Reading a nanobody interface on a HigA family antitoxin

A tryptophan in a loop near the start of the chain gives this site its character. Around it lie a phenylalanine, a leucine and several arginines, so a binder meets greasy patches and charge side by side. The target is a HigA family addiction module antitoxin from unclassified Brevundimonas; such antitoxins neutralize a partner toxin. The binder is a nanobody. Every structure and outcome below comes from computation, and no experiment has checked any of them.

Target sequence: MKQHRADPIPWDGDYSRFSRPLAHPGEHLRLDYLPEFKLDAQALSRALGLSDDSLVQMLLNEQLSVSLDLASKLGVVFGTSTEYWLNLQASHDQSVVALKHRP

Starting nanobody sequence: QVQLVESGGGLVQAGGSLTLSCVASGRTSSIISVGWFRQAPGKEREFVAAILRVGGVTNYADSVKGRFTISRDDAKNTVYLQMNSLKPEETAVYYCAANLSSPFRERPGDYDYWGQGTQVTVSS

Numbering runs sequentially along each chain as shown. The tryptophan is target Trp11. In the starting model, binder Phe104 in CDR3 packs against target Trp11, Phe18 and Leu22, and binder Val57 in CDR2 packs on target Phe18, Arg20 and Leu22. Two salt bridges flank this core: binder Arg53 with target Asp32, and binder Glu106 with target Arg17. Each design below changes one or two binder residues of the template, the best design so far, and is compared with it.

Q: Binder Asn59 lies in CDR2. What does the substitution N59F do?

A: Predicted affinity is lower, and the template stays as it is. Asn59 hydrogen-bonds to target Arg17 and packs on target Phe18. For Phe59 the model offers no placement firm enough to read. Phenylalanine is much bulkier than asparagine, and that bulk may be hard to accommodate here.

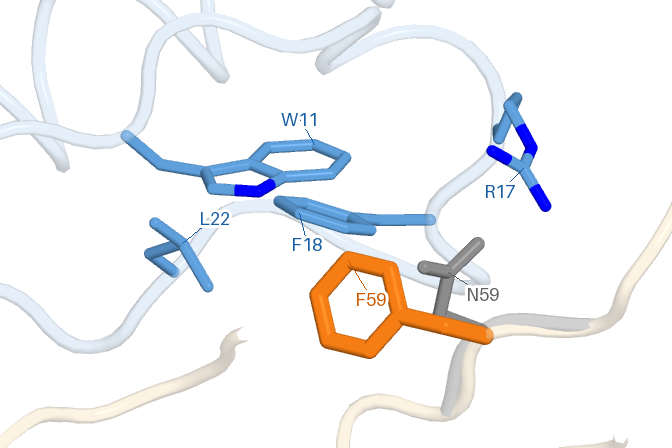
Close-up of N59F laid onto the earlier pose, with the old side chain gray, the new one orange, and target Trp11, Arg17, Phe18 and Leu22 blue. Dashes in these pictures mark polar contacts in a single prediction; the text goes by what most predictions agree on, which may be fewer bonds.

Q: The next design pairs S30T in CDR1 with F104Y in CDR3. How does it compare?

A: Its predicted affinity is about the same, so the template is kept. Ser30 packs on target Gln3, while Thr30 only grazes it. Phe104 has a backbone hydrogen bond to target Trp11 and packs on Trp11, Phe18 and Leu22; Tyr104 keeps only the packing on Trp11. The listed contacts shrink without a matching drop, and they don't explain why.

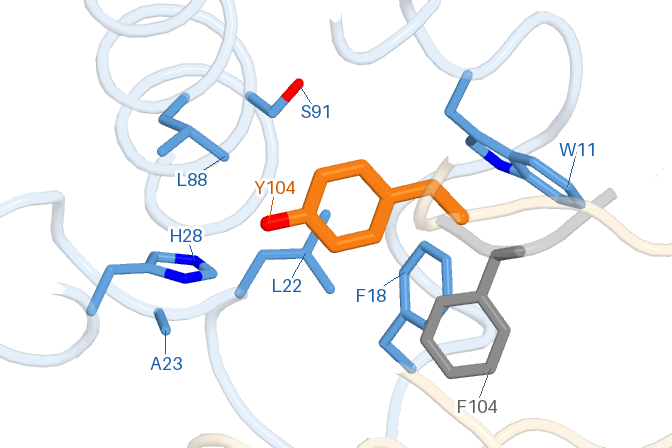
Close-up of F104Y, with target Trp11, Phe18, Leu22, Ala23, His28, Leu88 and Ser91.

Q: What follows from R27T in CDR1 together with S101Y in CDR3?

A: Predicted affinity is far lower, and the template is unchanged. Arg27 packs on target Gln3, and Ser101 sits lightly beside target Ala6, Asp7 and Pro8. Neither new residue is placed reliably. Tyrosine's extra bulk at 101 may be one cause, but the two substitutions are not separated.

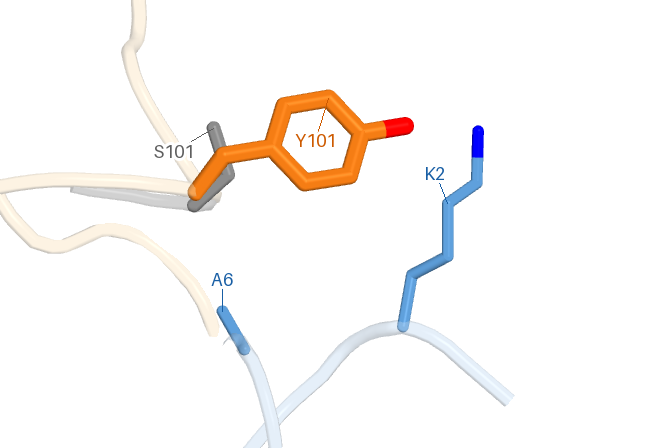
Close-up of S101Y laid onto the earlier pose, with target Lys2 and Ala6.

Q: Now T58V in CDR2 is joined with S101N in CDR3. What is the result?

A: Predicted affinity is again far lower, and the template carries on unaltered. Thr58 is tied to target Ser19 by hydrogen bonds from both its backbone and its side chain. Valine's nonpolar side chain can't hydrogen-bond, which may suit Ser19 poorly. The model is unsure of both new residues, and the effect can't be assigned to either alone.

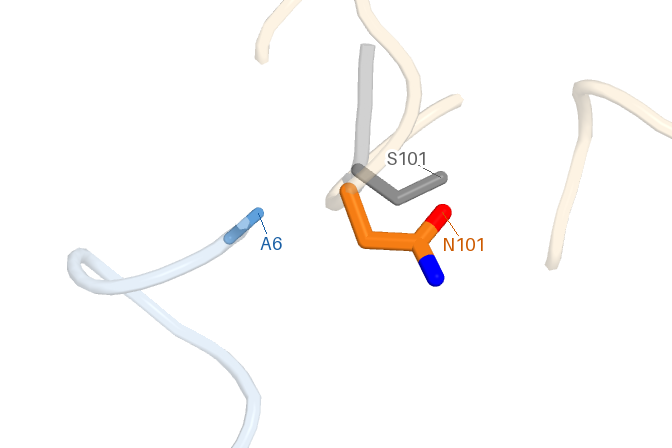
Close-up of S101N laid onto the earlier pose, with target Ala6.

Q: How does the pair R53W in CDR2 and S101A in CDR3 fare?

A: Predicted affinity is lower, and the template holds. Arg53 forms a salt bridge with target Asp32. Tryptophan carries no charge to replace it, a likely but unproven reason for the drop. Ser101 makes only light contact, and neither replacement has a dependable position in the model.

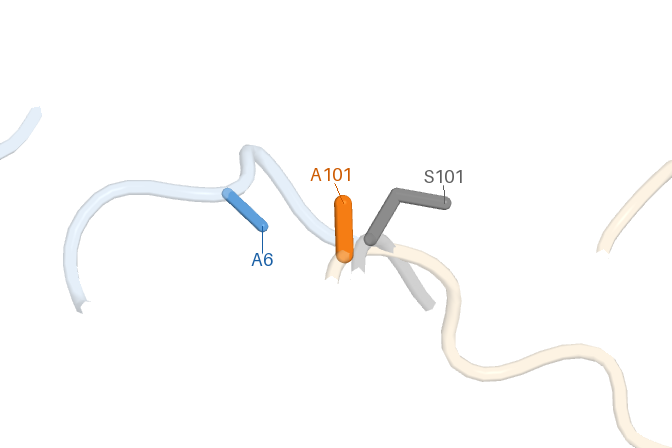
Close-up of S101A laid onto the earlier pose, with target Ala6.

Q: S101A appears again, this time beside V57E in CDR2. What changes?

A: Predicted affinity is far lower, so the template is not replaced. Val57 packs on target Phe18, Arg20 and Leu22. Glutamate would bring a negative charge to a spot lined partly by the greasy Phe18 and Leu22, probably a poor match. The new contacts can't be read with confidence, and the two substitutions are tested only together.

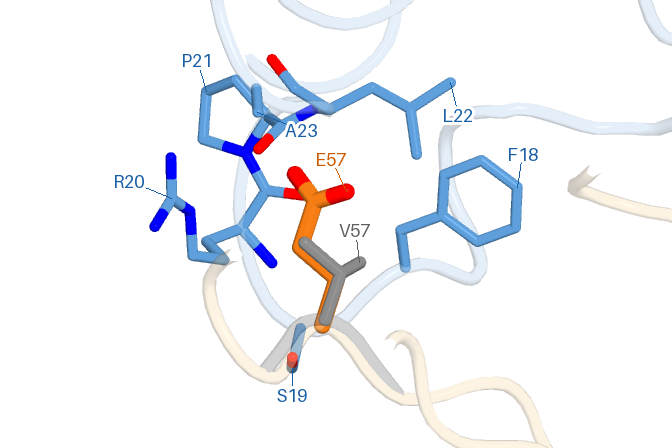
Close-up of V57E laid onto the earlier pose, with target Phe18, Ser19, Arg20, Pro21, Leu22 and Ala23.

Q: What does F104V do on its own?

A: It gives lower predicted affinity, and the template remains. Phe104 spreads over target Trp11, Phe18 and Leu22. Valine is smaller and has no ring, so it probably covers less of that surface, though the model doesn't fix its position well enough to show this.

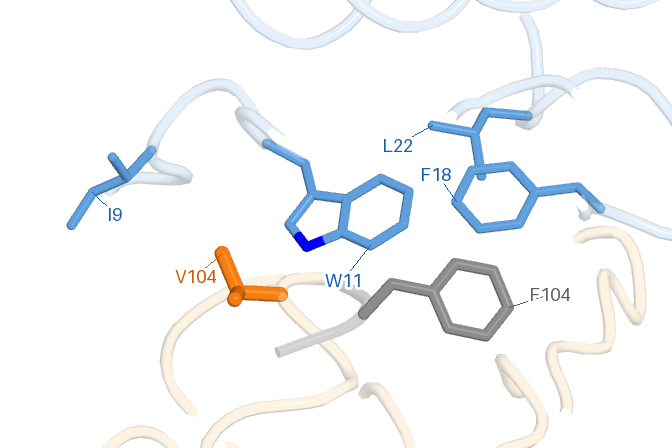
Close-up of F104V laid onto the earlier pose, with target Ile9, Trp11, Phe18 and Leu22.

Q: F104L is tried with G56N in CDR2. Where does predicted affinity go?

A: It is lower, and the same template goes forward. Gly56 touches target Ser19 only lightly, whereas Phe104 is a main packing residue. Leucine, like valine, lacks the aromatic ring, which may matter in this template. The placement of both new residues is doubtful, and G56N may contribute too.

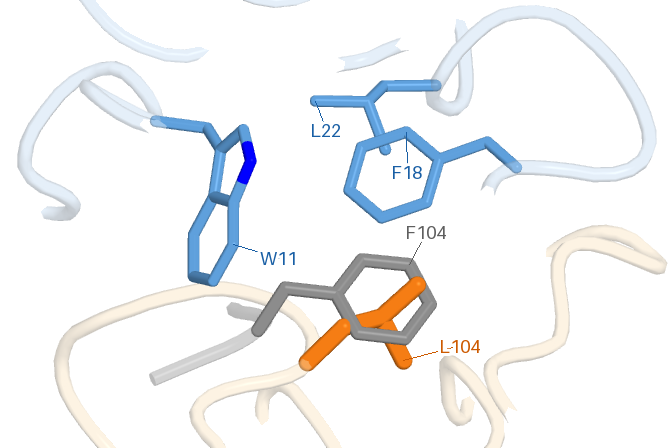
Close-up of F104L, with target Trp11, Phe18 and Leu22.

Q: What comes of R27L in CDR1 plus T58N in CDR2?

A: Predicted affinity is far lower, and the template stands. Arg27's packing on target Gln3 and Thr58's hydrogen bonds to target Ser19 are both put at risk, but the model gives no reliable view of what replaces them. Asparagine is polar like threonine, so polarity at 58 doesn't account for the result, and the contacts offer no clear reason.

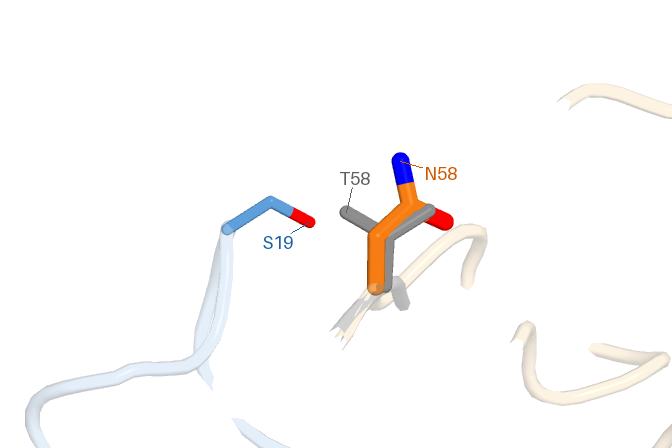
Close-up of T58N laid onto the earlier pose, with target Ser19.

Q: S30P in CDR1 is combined with N59L in CDR2. What is the outcome?

A: Predicted affinity is far higher, and this design becomes the template. Leu59 gives up asparagine's hydrogen bond to target Arg17 but packs on target Trp11, Arg17 and Phe18. A mid-sized greasy side chain plausibly suits the two aromatic residues. Pro30 only grazes target Arg5, having left Gln3. The gain belongs to the pair, since neither substitution is tested alone.

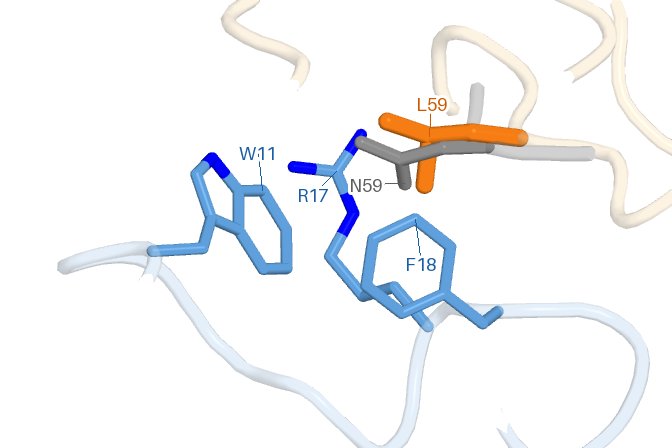
Close-up of N59L, with target Trp11, Arg17 and Phe18.

Q: In this template, what does S29Y in CDR1 do?

A: Predicted affinity is about the same, so serine is retained. Ser29 sits lightly against target Arg5, while Tyr29 packs on target Gln3. The larger side chain finds a contact, but evidently not one that counts for much in the prediction.

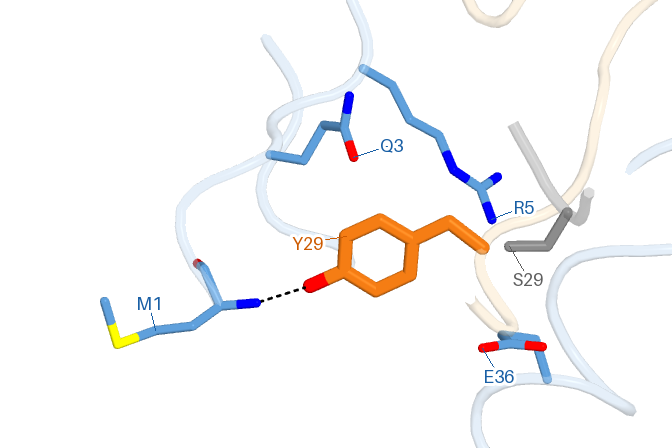
Close-up of S29Y, with target Met1, Gln3, Arg5 and Glu36.

Q: What if L59N, which restores the original asparagine, is joined with F104Y?

A: Predicted affinity is far lower, and the template keeps Leu59 and Phe104. Asn59 still packs on target Arg17 and Phe18 but loses Trp11. Tyr104 packs on Trp11 and Phe18 without phenylalanine's backbone hydrogen bond to Trp11. Losing leucine's greasy contact is a reasonable suspect, though the pair is not split.

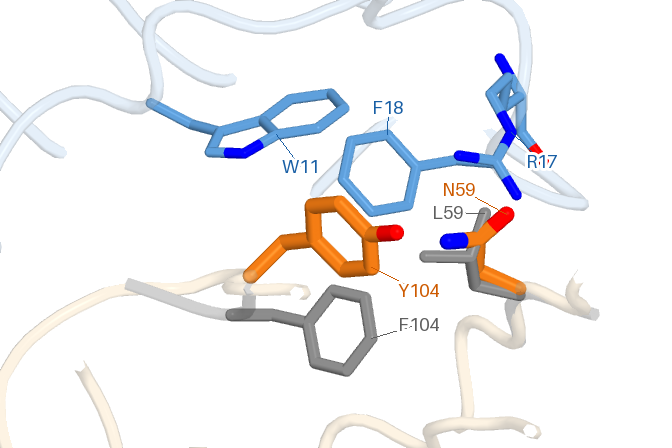
Close-up of F104Y and L59N, with target Trp11, Arg17 and Phe18.

Q: T58E in CDR2 is now tried with F104V in CDR3. What happens?

A: Predicted affinity is higher, and both substitutions enter the template. Glu58 keeps the backbone hydrogen bonds to target Ser19 and packs on it, losing only the side-chain bond. Val104 merely brushes target Trp11 and Phe18. F104V alone lowers the prediction in the starting template, so T58E or the changed surroundings may be responsible; the contacts don't decide between them.

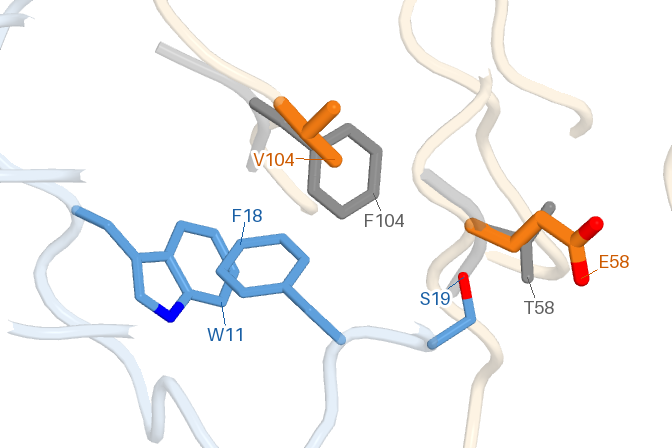
Close-up of T58E and F104V, with target Trp11, Phe18 and Ser19.

Q: What does the single substitution S102Y in CDR3 do?

A: Predicted affinity is higher, and Tyr102 joins the template. Ser102 barely reaches target Ile9. Tyr102 packs on target Pro8, His28 and Leu88, hydrogen-bonds to His28, and pairs backbone to backbone with Ile9. Tyrosine offers both a ring and a polar group, which probably suits this mixed surface. Nearby, Val104 now packs on Trp11.

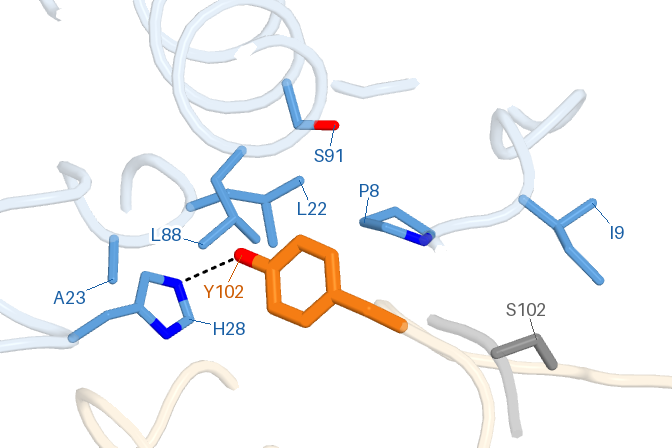
Close-up of S102Y, with target Pro8, Ile9, Leu22, Ala23, His28, Leu88 and Ser91.

Q: How does L59G, again in CDR2, behave?

A: Predicted affinity is far lower, and leucine stays in the template. Leu59 packs on target Trp11, Arg17 and Phe18; Gly59 hardly meets Arg17 and Phe18. With no side chain, glycine leaves little to pack, the likely reason. Tyr102's hydrogen bond to His28 and Val104's packing on Trp11 disappear as well.

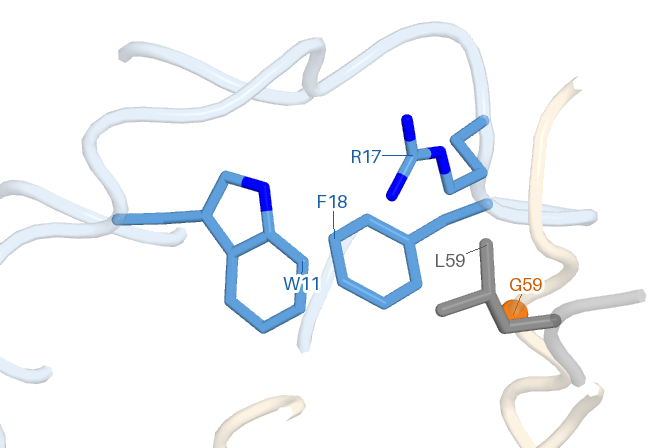
Close-up of L59G, with target Trp11, Arg17 and Phe18.

Q: What does R53D, a reversal of charge in CDR2, bring?

A: Predicted affinity is far lower, and the template retains arginine. Arg53 has its salt bridge with target Asp32. Asp53 instead packs on target Leu22 and Ala23 and hydrogen-bonds to His28 and the backbone of Ala23. These new contacts don't make up the difference, presumably because aspartate, itself negative, can't pair with Asp32.

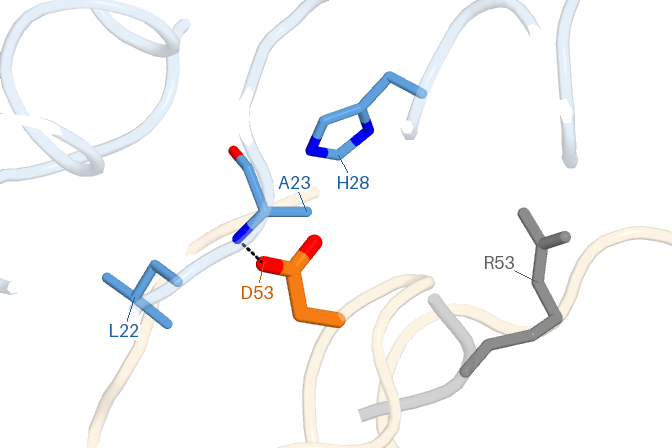
Close-up of R53D, with the old binder laid onto the new pose and target Leu22, Ala23 and His28.

Q: Finally, S101W is combined with R105V, both in CDR3. What is the effect?

A: Predicted affinity is lower, and the template is unchanged. Trp101 gains packing on target Ala6, but Val105 loses arginine's packing on target Ile9 and only skims Trp11. Pro103 and Val104 also lose packing on Leu22 and Trp11. Tryptophan's bulk may disturb the loop, though R105V could be equally to blame.

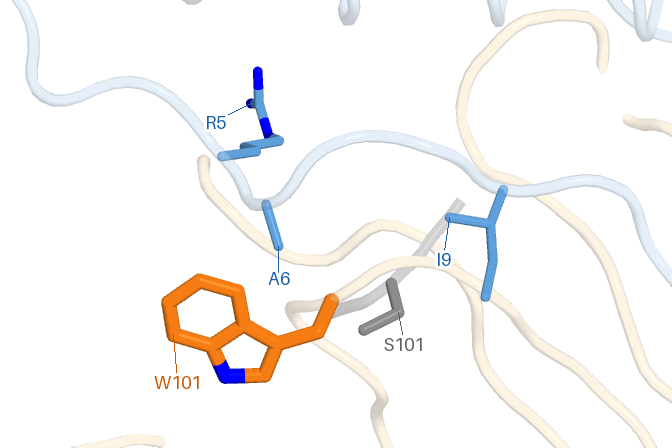
Close-up of S101W, with target Arg5, Ala6 and Ile9.

The best design overall is therefore the template that gained S102Y. It carries S30P/T58E/N59L/S102Y/F104V, and its predicted affinity is far higher than the starting nanobody's.

Final nanobody sequence: QVQLVESGGGLVQAGGSLTLSCVASGRTSPIISVGWFRQAPGKEREFVAAILRVGGVELYADSVKGRFTISRDDAKNTVYLQMNSLKPEETAVYYCAANLSYPVRERPGDYDYWGQGTQVTVSS

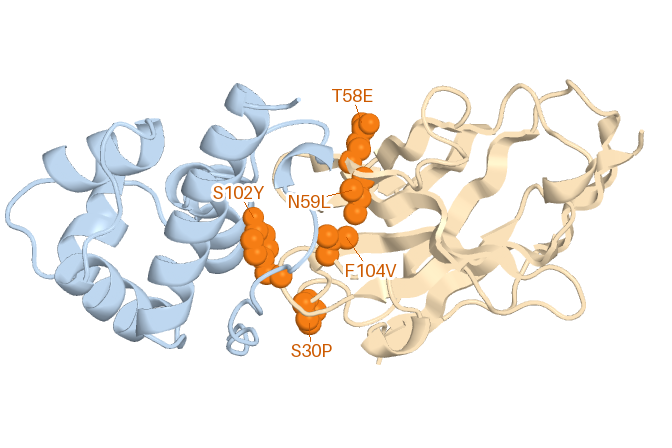
The whole final complex, target pale blue and binder pale orange, with side chains that differ from the start shown as orange spheres.

What does this target want from a binder? The predictions favor a mid-sized greasy side chain at binder 59, against target Trp11, Arg17 and Phe18: leucine does well, while phenylalanine and glycine each lower the prediction alone. They favor tyrosine at 102, where it meets Pro8, Ile9, His28 and Leu88. They favor a positive charge at 53 to pair with Asp32; aspartate there is costly, and tryptophan fares poorly in a pair.

Other lessons are less certain. Valine at 57 suits Phe18 and Leu22, and glutamate there looks unwise, though it is tested only alongside S101A. At 58, glutamate beside Ser19 belongs to a favorable pair, while valine and asparagine appear only in unfavorable ones. Position 104 depends on its surroundings: valine is worse than phenylalanine at first, yet part of a better design later. Every change at 101 or 27 comes in a pair that lowers the prediction, so keeping serine and arginine there is the cautious choice. Glu106, never varied, holds a salt bridge with Arg17 and is worth preserving. Above all, the predictions advise against giving up the packing at 59 or the charge at 53.